# Side-chain preferences of a minibinder against a DUF4166 protein

The target is a DUF4166 domain-containing protein from an unclassified Salinibacterium.

Target sequence: MTASVYARALGERFGMLHPELQRWFGSTAAVRASGIFDEAGSRHRWLRPVLGVTAKFGILMSEHGRHVPFEVEMAPVGASTIATRRVLHFARTDRILSDTTRVARGRLIDSFAGGRLQVEMVPDVAEGALIVHSARARLMLGRYPLPVPTPRVRLRHAWDADAAQHTIDVAVTVPVLGEVFGYRGHFTARNA

Starting minibinder: MSEAEEELEALKAILKVEKKVIERAKKKGASPSEIKEVARFFRFLKSIVLFALLEELEEEEEK

Here is the predicted structure of the unmutated complex.
Amino acid sequence: MTASVYARALGERFGMLHPELQRWFGSTAAVRASGIFDEAGSRHRWLRPVLGVTAKFGILMSEHGRHVPFEVEMAPVGASTIATRRVLHFARTDRILSDTTRVARGRLIDSFAGGRLQVEMVPDVAEGALIVHSARARLMLGRYPLPVPTPRVRLRHAWDADAAQHTIDVAVTVPVLGEVFGYRGHFTARNA
Amino acid sequence: MSEAEEELEALKAILKVEKKVIERAKKKGASPSEIKEVARFFRFLKSIVLFALLEELEEEEEK
Repeated sequence: MTASVYARALGERFGMLHPELQRWFGSTAAVRASGIFDEAGSRHRWLRPVLGVTAKFGILMSEHGRHVPFEVEMAPVGASTIATRRVLHFARTDRILSDTTRVARGRLIDSFAGGRLQVEMVPDVAEGALIVHSARARLMLGRYPLPVPTPRVRLRHAWDADAAQHTIDVAVTVPVLGEVFGYRGHFTARNA
Repeated sequence: MSEAEEELEALKAILKVEKKVIERAKKKGASPSEIKEVARFFRFLKSIVLFALLEELEEEEEK
């Protein structure tokens, strides 16, 4: 088994991740975790009907909640792709978020909606944490790429040594509007 | 309602929300560059719905 998608994307910077993050992101087998999002979704009520529309196509979600339990699984699919599946347990619904991630020239390509939306992401390491931000997005009609405006996405994944937990903060932001979508919380790895 | 009709209604709904959001941002003193960024976000959302419509039209042509 070759190095993980994240190890290949970060190269020598992978070793700068906190050891617990190296274990999580460097795994060549499936890893699972459970935790709590302190907040997930969009705080802007006026945006939720629009997010309901995009959620029909598997992109973003219209639900918003606090203290949302969740599970996540990241599993290799073939030699160069990781599939990530998150299940969020909102008060009235379970929401599934799925994507795949592959590496290309030191960048991550996240694919959503069955491969229809691809977002090129730039990973980095800061103070032992994984930092990821969006660079460009495209829609795939079959194999034909159609460039589209790129939402400003930032992710920070870190290790909280005091709590012995992973932390995650994902935000989509727009000037003037602030954070229009996101989720943040903590989780611990689970035995298989 | 067909999938294409649902997608057109979704696009109309996004356009209505976008118009209101941009008008409100302008009233609150947002700069032209900030308005451009708001419009870019809504263009991203609209692109998703338009793409779904294009996929359906491509499927119809192939028969």

Every structure and outcome described here is computed, and none rests on a binding measurement.

## The target-facing side of helix 2

Round 1 introduces A10Y + F41L + R43Y. In the starting binder, Ala10 touches target Val53, Phe41 lies against target Leu47, Val174 and Val180, and Arg43 meets target Pro149. The variant scores below the start, which remains the running best. Tyr10 adds target Gly52 and Tyr43 keeps the proline contact, but Leu41 no longer reaches target Leu47. Poorer filling of this hydrophobic patch is a plausible cause, although the mutations are not separated.

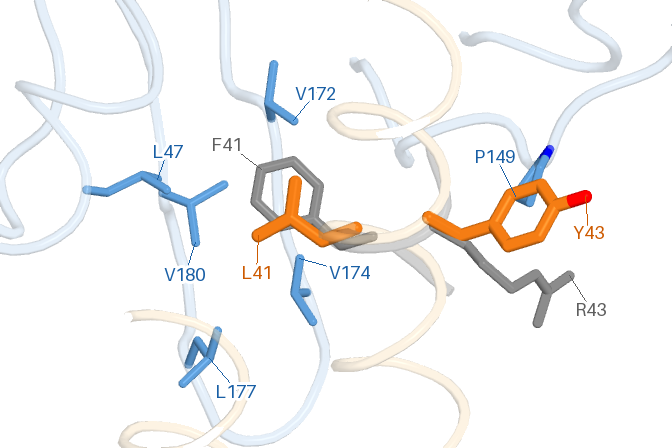
F41L + R43Y near target Leu47, Pro149, Val174 and Val180, with old side chains gray, new ones orange and target residues blue. Here and below, any dashes link polar atoms that lie close in one sampled model; the text counts only contacts that most of the models share.

Round 2 tests V21A + A30V + L45H. Binder Val21 contacts target Trp46 and Leu177, loop residue Ala30 grazes target Val176, and Leu45 rests on target Val50. The design scores level with the running best and is set aside. Ala21 loses target Leu177, while Val30 closes on Val176 and His45 hydrogen-bonds to target Thr54, so gains may offset losses.

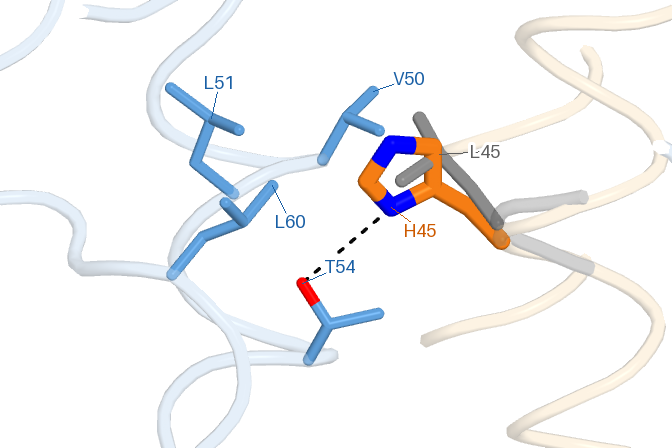
L45H beside target Val50, Leu51, Thr54 and Leu60.

In round 3, R40D + A52F replaces binder residues that touch target Pro149 and Phe57, respectively. The result is expected to be a stronger binder and becomes the running best. The pose shifts, Asp40 stays against the proline, and Phe52 spans target Val53, Phe57, Ile59 and Arg116. The ring probably helps by covering nonpolar surface beyond alanine's reach, though this round alone cannot assign the credit.

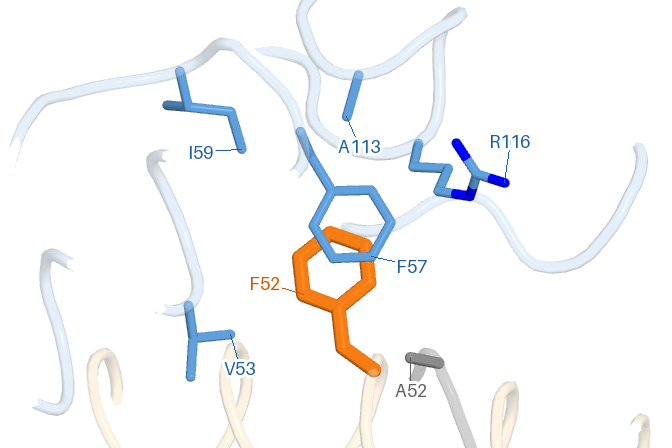
A52F among target Val53, Phe57, Ile59 and Arg116.

Round 4 applies E37D + V38Q + F52R. Besides the new ring, this replaces binder Glu37, which forms a salt bridge with target Arg152, and Val38, which contacts target Val174 and Pro175. Predicted binding is about the same, and the running best stands. Asp37 preserves the bridge, and Gln38 hydrogen-bonds to the target backbone at Val176 and Leu177. Those bonds may compensate for Arg52, which retains only the Val53 packing and brings a like charge near target Arg116.

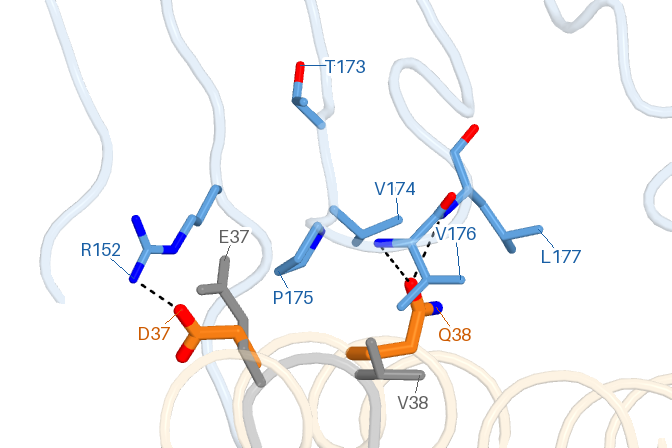
V38Q + E37D with target Arg152 and the stretch from Thr173 to Leu177.

## Helix 1 and the neighbouring aromatic contacts

Round 5 combines E9R + A25R + E56F. Binder Glu9 touches target Pro49, Ala25 touches target Val176, and Glu56 pairs with target Lys56. The variant scores on a par with the running best and is not retained. Arg25 gains a hydrogen bond to the Val176 backbone, whereas Arg9 and Phe56 find no lasting partner. The two glutamates may be dispensable, or the new bond may mask their loss.

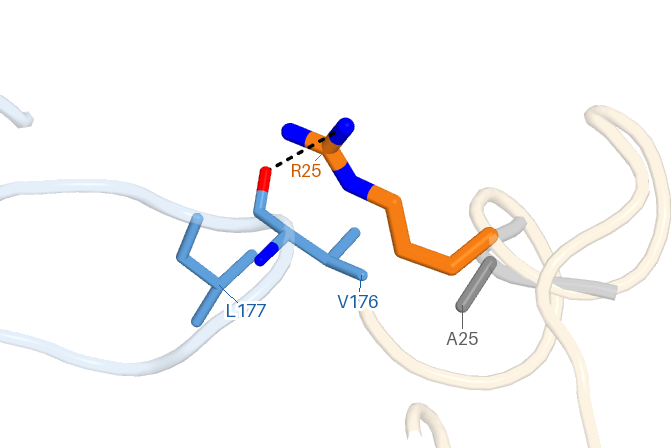
A25R near target Val176 and Leu177, with the old binder superimposed on the new pose.

Round 6 makes I14G + E34Q, where binder Ile14 meets target Val50 and Glu34 meets target Pro175. A weaker binder is expected. Gln34 keeps its contact, but Gly14 scarcely reaches the valine. Glycine removes a hydrophobic side chain and tends to destabilize helices, making it the likelier cause.

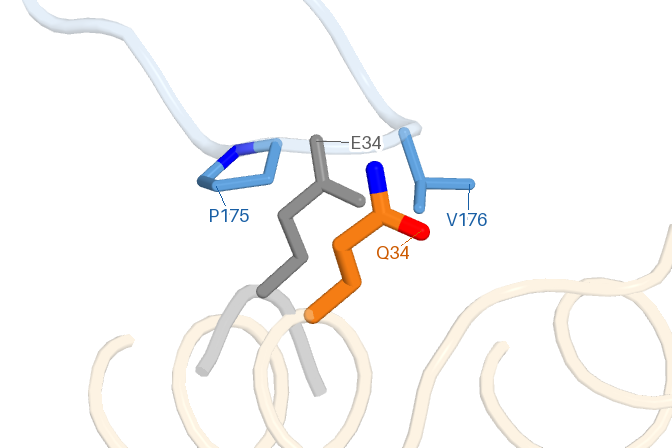
E34Q next to target Pro175 and Val176.

In round 7, F42A + F52D replaces two binder rings: Phe42, against target Trp46, and Phe52, against target Val53, Phe57, Ile59 and Arg116. This design scores below the running best. Ala42 loses steady contact, and Asp52 touches only Phe57. Lost nonpolar coverage and the cost of desolvating a carboxylate could both contribute.

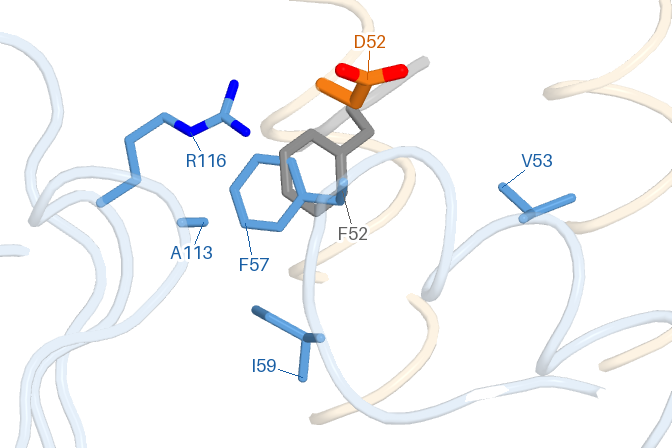
F52D among target Val53, Phe57, Ile59 and Arg116.

Round 8 examines F44V + E56Y. Binder Phe44 sits against target Val148, Pro149 and Pro151, while Glu56 forms its salt bridge with target Lys56. The variant scores far below the running best. Val44 retains only Pro149, and Tyr56 has no stable partner. Since an aromatic residue at binder position 56 is tolerated in round 5, the shortened side chain at 44 is the main suspect.

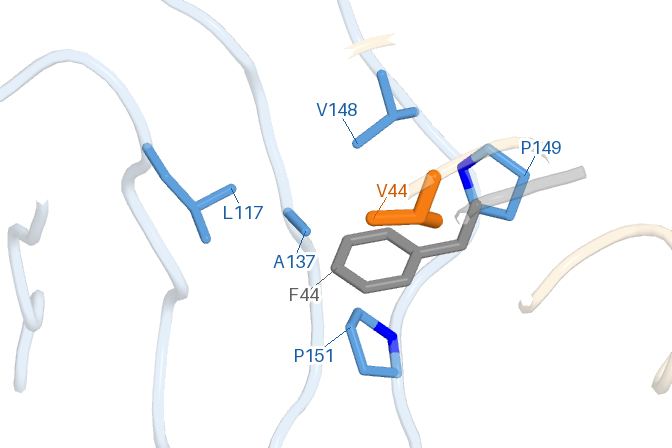
F44V beside target Leu117, Val148, Pro149 and Pro151.

Round 9 introduces I14L + D40R at binder positions facing target Val50 and Pro149. It scores about even with the running best, which is kept. Both contacts persist, suggesting that leucine can stand in for isoleucine. Restoring Arg40 has no evident cost, which points to Phe52 as the source of the gain in round 3.

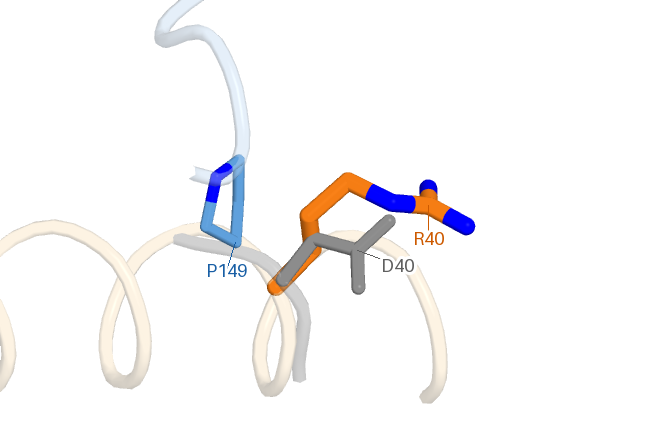
D40R against target Pro149.

## Around target Val50 and Val176

Round 10 tests A10I + V21T + E55Y. Binder Ala10 contacts target Pro49 and Val50, Val21 contacts target Leu177, and Glu55 pairs with target Arg116. The design is expected to bind about as well as the running best and is not adopted. Ile10 keeps the same partners, Thr21 adds target Val176, and Tyr55 lies against target Phe57 and Arg116. Aromatic packing may substitute for the lost salt bridge.

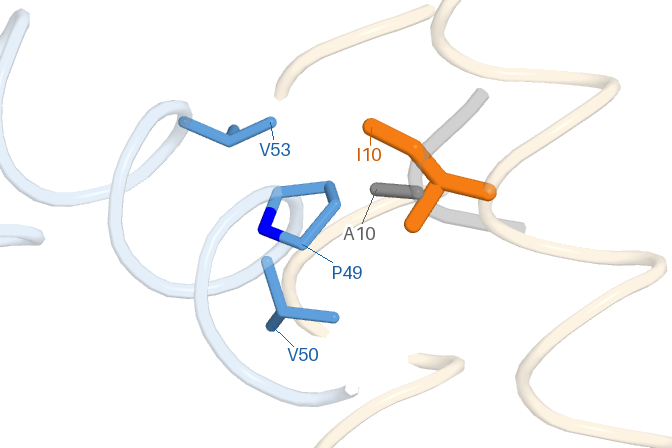
A10I near target Pro49, Val50 and Val53.

Round 11 brings I14T + F41Y + L45Y. Beforehand, binder Ile14 touches target Val50, Phe41 touches target Val174 and Val180, and Leu45 touches target Trp46 and Leu47. A much weaker binder is expected. Yet Thr14 keeps its partner, Tyr41 adds Leu47, and Tyr45 moves onto target Val50, Leu51, Thr54 and Leu60. The contacts alone do not explain the drop, but each mutation brings a hydroxyl into largely nonpolar surroundings, where burial may be costly.

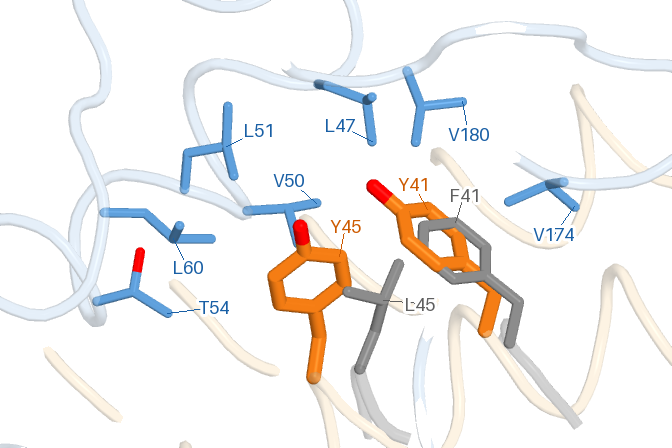
L45Y + F41Y with target Leu47, Val50, Thr54, Leu60, Val174 and Val180.

In round 12, A10E + E55Q again replaces the binder alanine beside target Pro49 and Val50 and the glutamate paired with target Arg116. The score is essentially unchanged, so neither mutation is kept. Glu10 hydrogen-bonds to the backbone of target Gly52 and Val53, perhaps balancing Gln55, which only brushes the arginine.

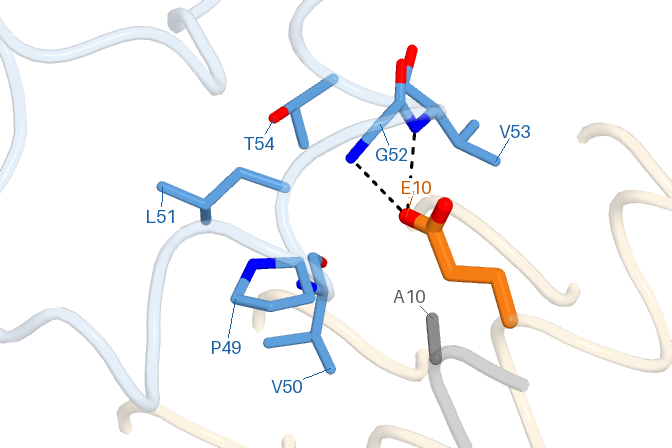
A10E along the target segment from Pro49 to Thr54.

Round 13 makes R24K + A25V near target Val176, which binder Arg24 skims and Ala25 contacts directly. The variant scores alongside the running best without replacing it. Lys24 has no persistent contact and Val25 keeps the same partner, so the added bulk appears to bring little.

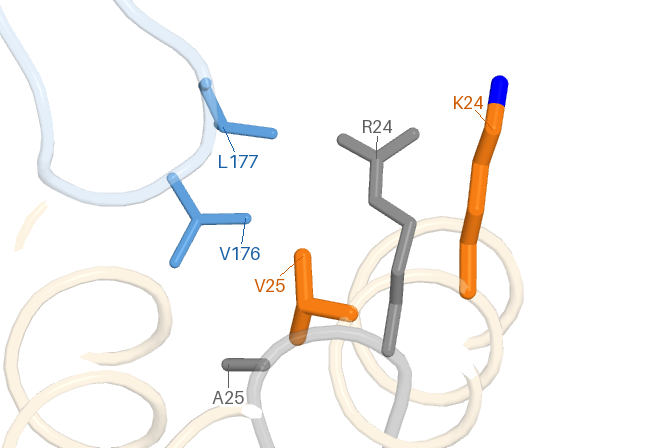
A25V + R24K beside target Val176 and Leu177.

Round 14 applies E6A + E34D + F42V. Binder Glu6 pairs with target Lys56, Glu34 touches target Pro175, and Phe42 touches target Trp46. Expected binding stays much the same, and the running best is retained. Asp34 holds its contact, but Ala6 gives up the salt bridge and Val42 loses the tryptophan. Neither interaction seems essential, which shifts suspicion in round 7 toward F52D.

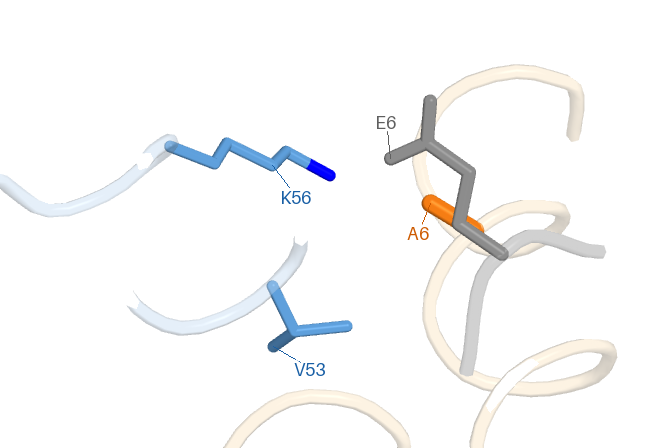
E6A near target Val53 and Lys56.

Round 15 combines A10D + A13F + A25V. Binder Ala10 meets target Pro49 and Val50, Ala13 only just reaches target Trp46 and Pro49, and Ala25 meets target Val176. The design scores above the running best and takes its place. In a shifted pose, Asp10 touches target Val53 and forms a salt bridge with target Lys56, Phe13 covers Pro49 and Val50, and Val25 stays on Val176. Because A25V brings no evident benefit in round 13, the charge pair, the ring or both probably account for the gain.

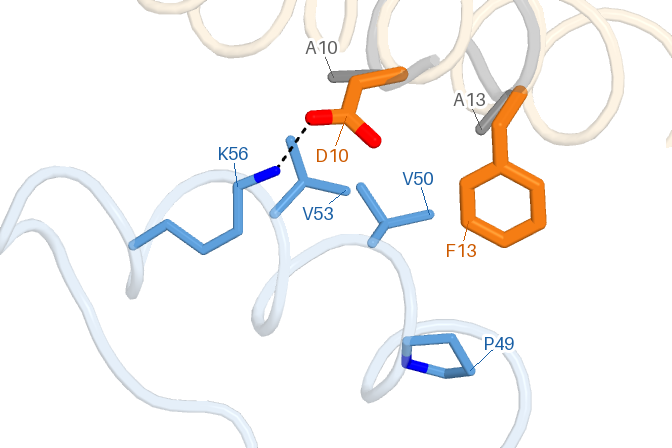
A10D + A13F with target Pro49, Val50, Val53 and Lys56, the old binder superimposed on the new pose.

## The middle of helix 2 and its surroundings

Round 16 introduces F13M + L45V + I48W. Binder Phe13 lies over target Pro49 and Val50, Leu45 touches target Thr54, and Ile48 contacts target Thr54, Phe57 and Ile59. The result is expected to be a weaker binder than the running best. Met13 and Val45 keep those partners, while Trp48 leaves Thr54 and extends to target Ala113, Arg116, Leu117 and Leu139. The wider reach does not explain the decline; the indole may fit poorly, or the other replacements may pack less well.

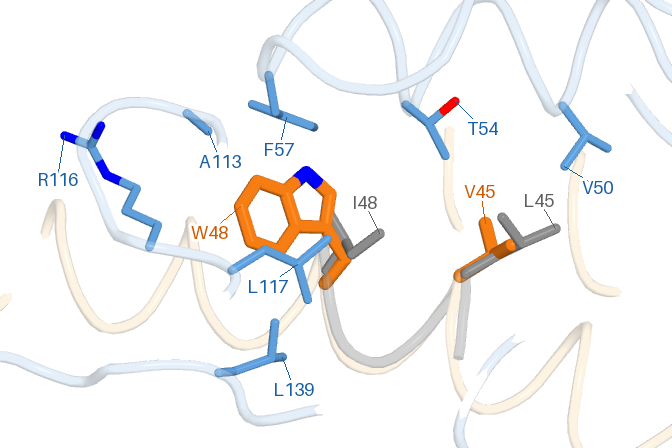
I48W + L45V among target Val50, Thr54, Phe57, Arg116, Leu117 and Leu139.

Round 17 tests D40L + V49Y, where binder Asp40 contacts target Pro149 and Val49 lightly touches target Val53 and Phe57. It scores below the running best. Leu40 stays on the proline and Tyr49 settles against Val53, but binder Leu45 and Ile48 lose target Thr54 and Phe57, respectively. The bulky tyrosine may disturb its neighbours, although a cost from Leu40 cannot be excluded.

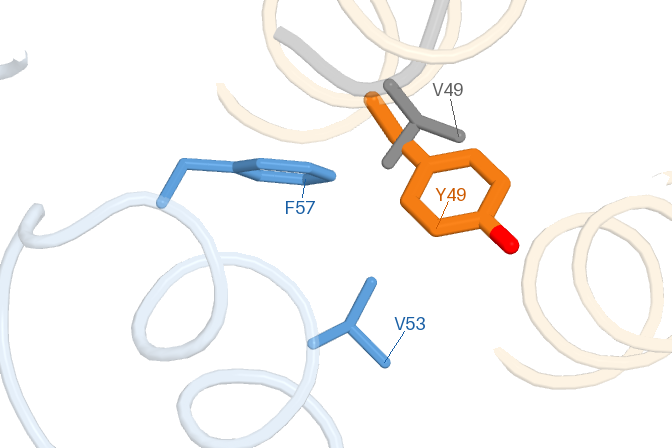
V49Y beside target Val53 and Phe57.

Round 18 makes F13W + E37H + F44M. Binder Phe13 covers target Pro49 and Val50, Glu37 pairs with target Arg152, and Phe44 contacts target Leu117, Val148 and Pro151. The variant is expected to be a far weaker binder. Trp13 makes only glancing contact, His37 loses the salt bridge, and Met44 retains only Pro151. All three may contribute, and the loss at position 44 echoes round 8.

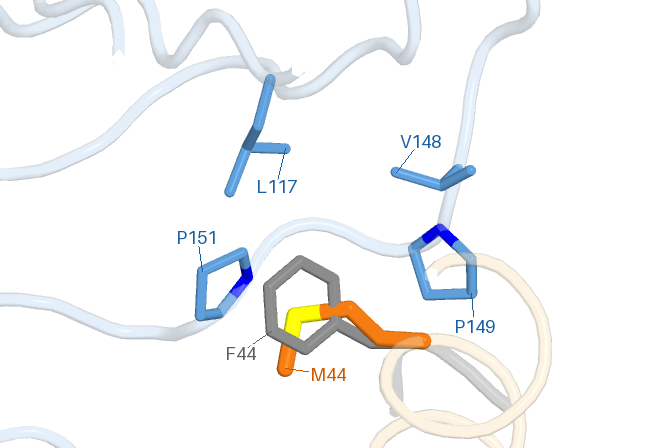
F44M with target Leu117, Val148, Pro149 and Pro151.

## The interface as a whole

The overall best is the round 15 design, which carries A10D + A13F + A25V + R40D + A52F. It scores above the start, and its interface is predicted with confidence.

Final sequence: MSEAEEELEDLKFILKVEKKVIERVKKKGASPSEIKEVADFFRFLKSIVLFFLLEELEEEEEK

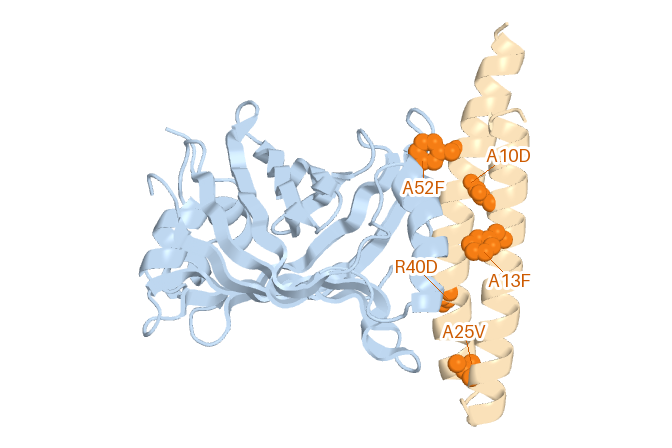
The final complex, with the target pale blue, the binder pale orange and side chains that differ from the start as orange spheres.

The predictions favor a hydrophobic face spread across both binder helices, although grouped mutations make each positional preference an inference. On helix 2, the strongest case is for Phe44 against target Leu117, Val148 and Pro151. Phenylalanine also suits position 41, facing target Leu47, Val174 and Val180, and position 52, facing target Phe57 and Arg116, with binder Leu45 and Ile48 between them. Binder Phe51 contacts target Arg116 and Leu139 to Leu141, but is never varied. On helix 1, the favored residues are phenylalanine at 13 and isoleucine or leucine at 14, both over target Val50.

Around this face, the modelled interface pairs binder Asp10 with target Lys56 and an acidic residue at 37 with target Arg152. The salt bridges from binder Glu6 and Glu55 appear more replaceable, and position 40 accepts aspartate or arginine.

The predictions disfavor designs that replace the phenylalanines at 13, 41 or 44, put glycine or threonine at 14, or place aspartate at 52. Designs with large aromatics at 45, 48 or 49 also fare worse, even when these residues touch more of the target. Side chains that match the size and polarity of each patch appear to matter more than a longer reach.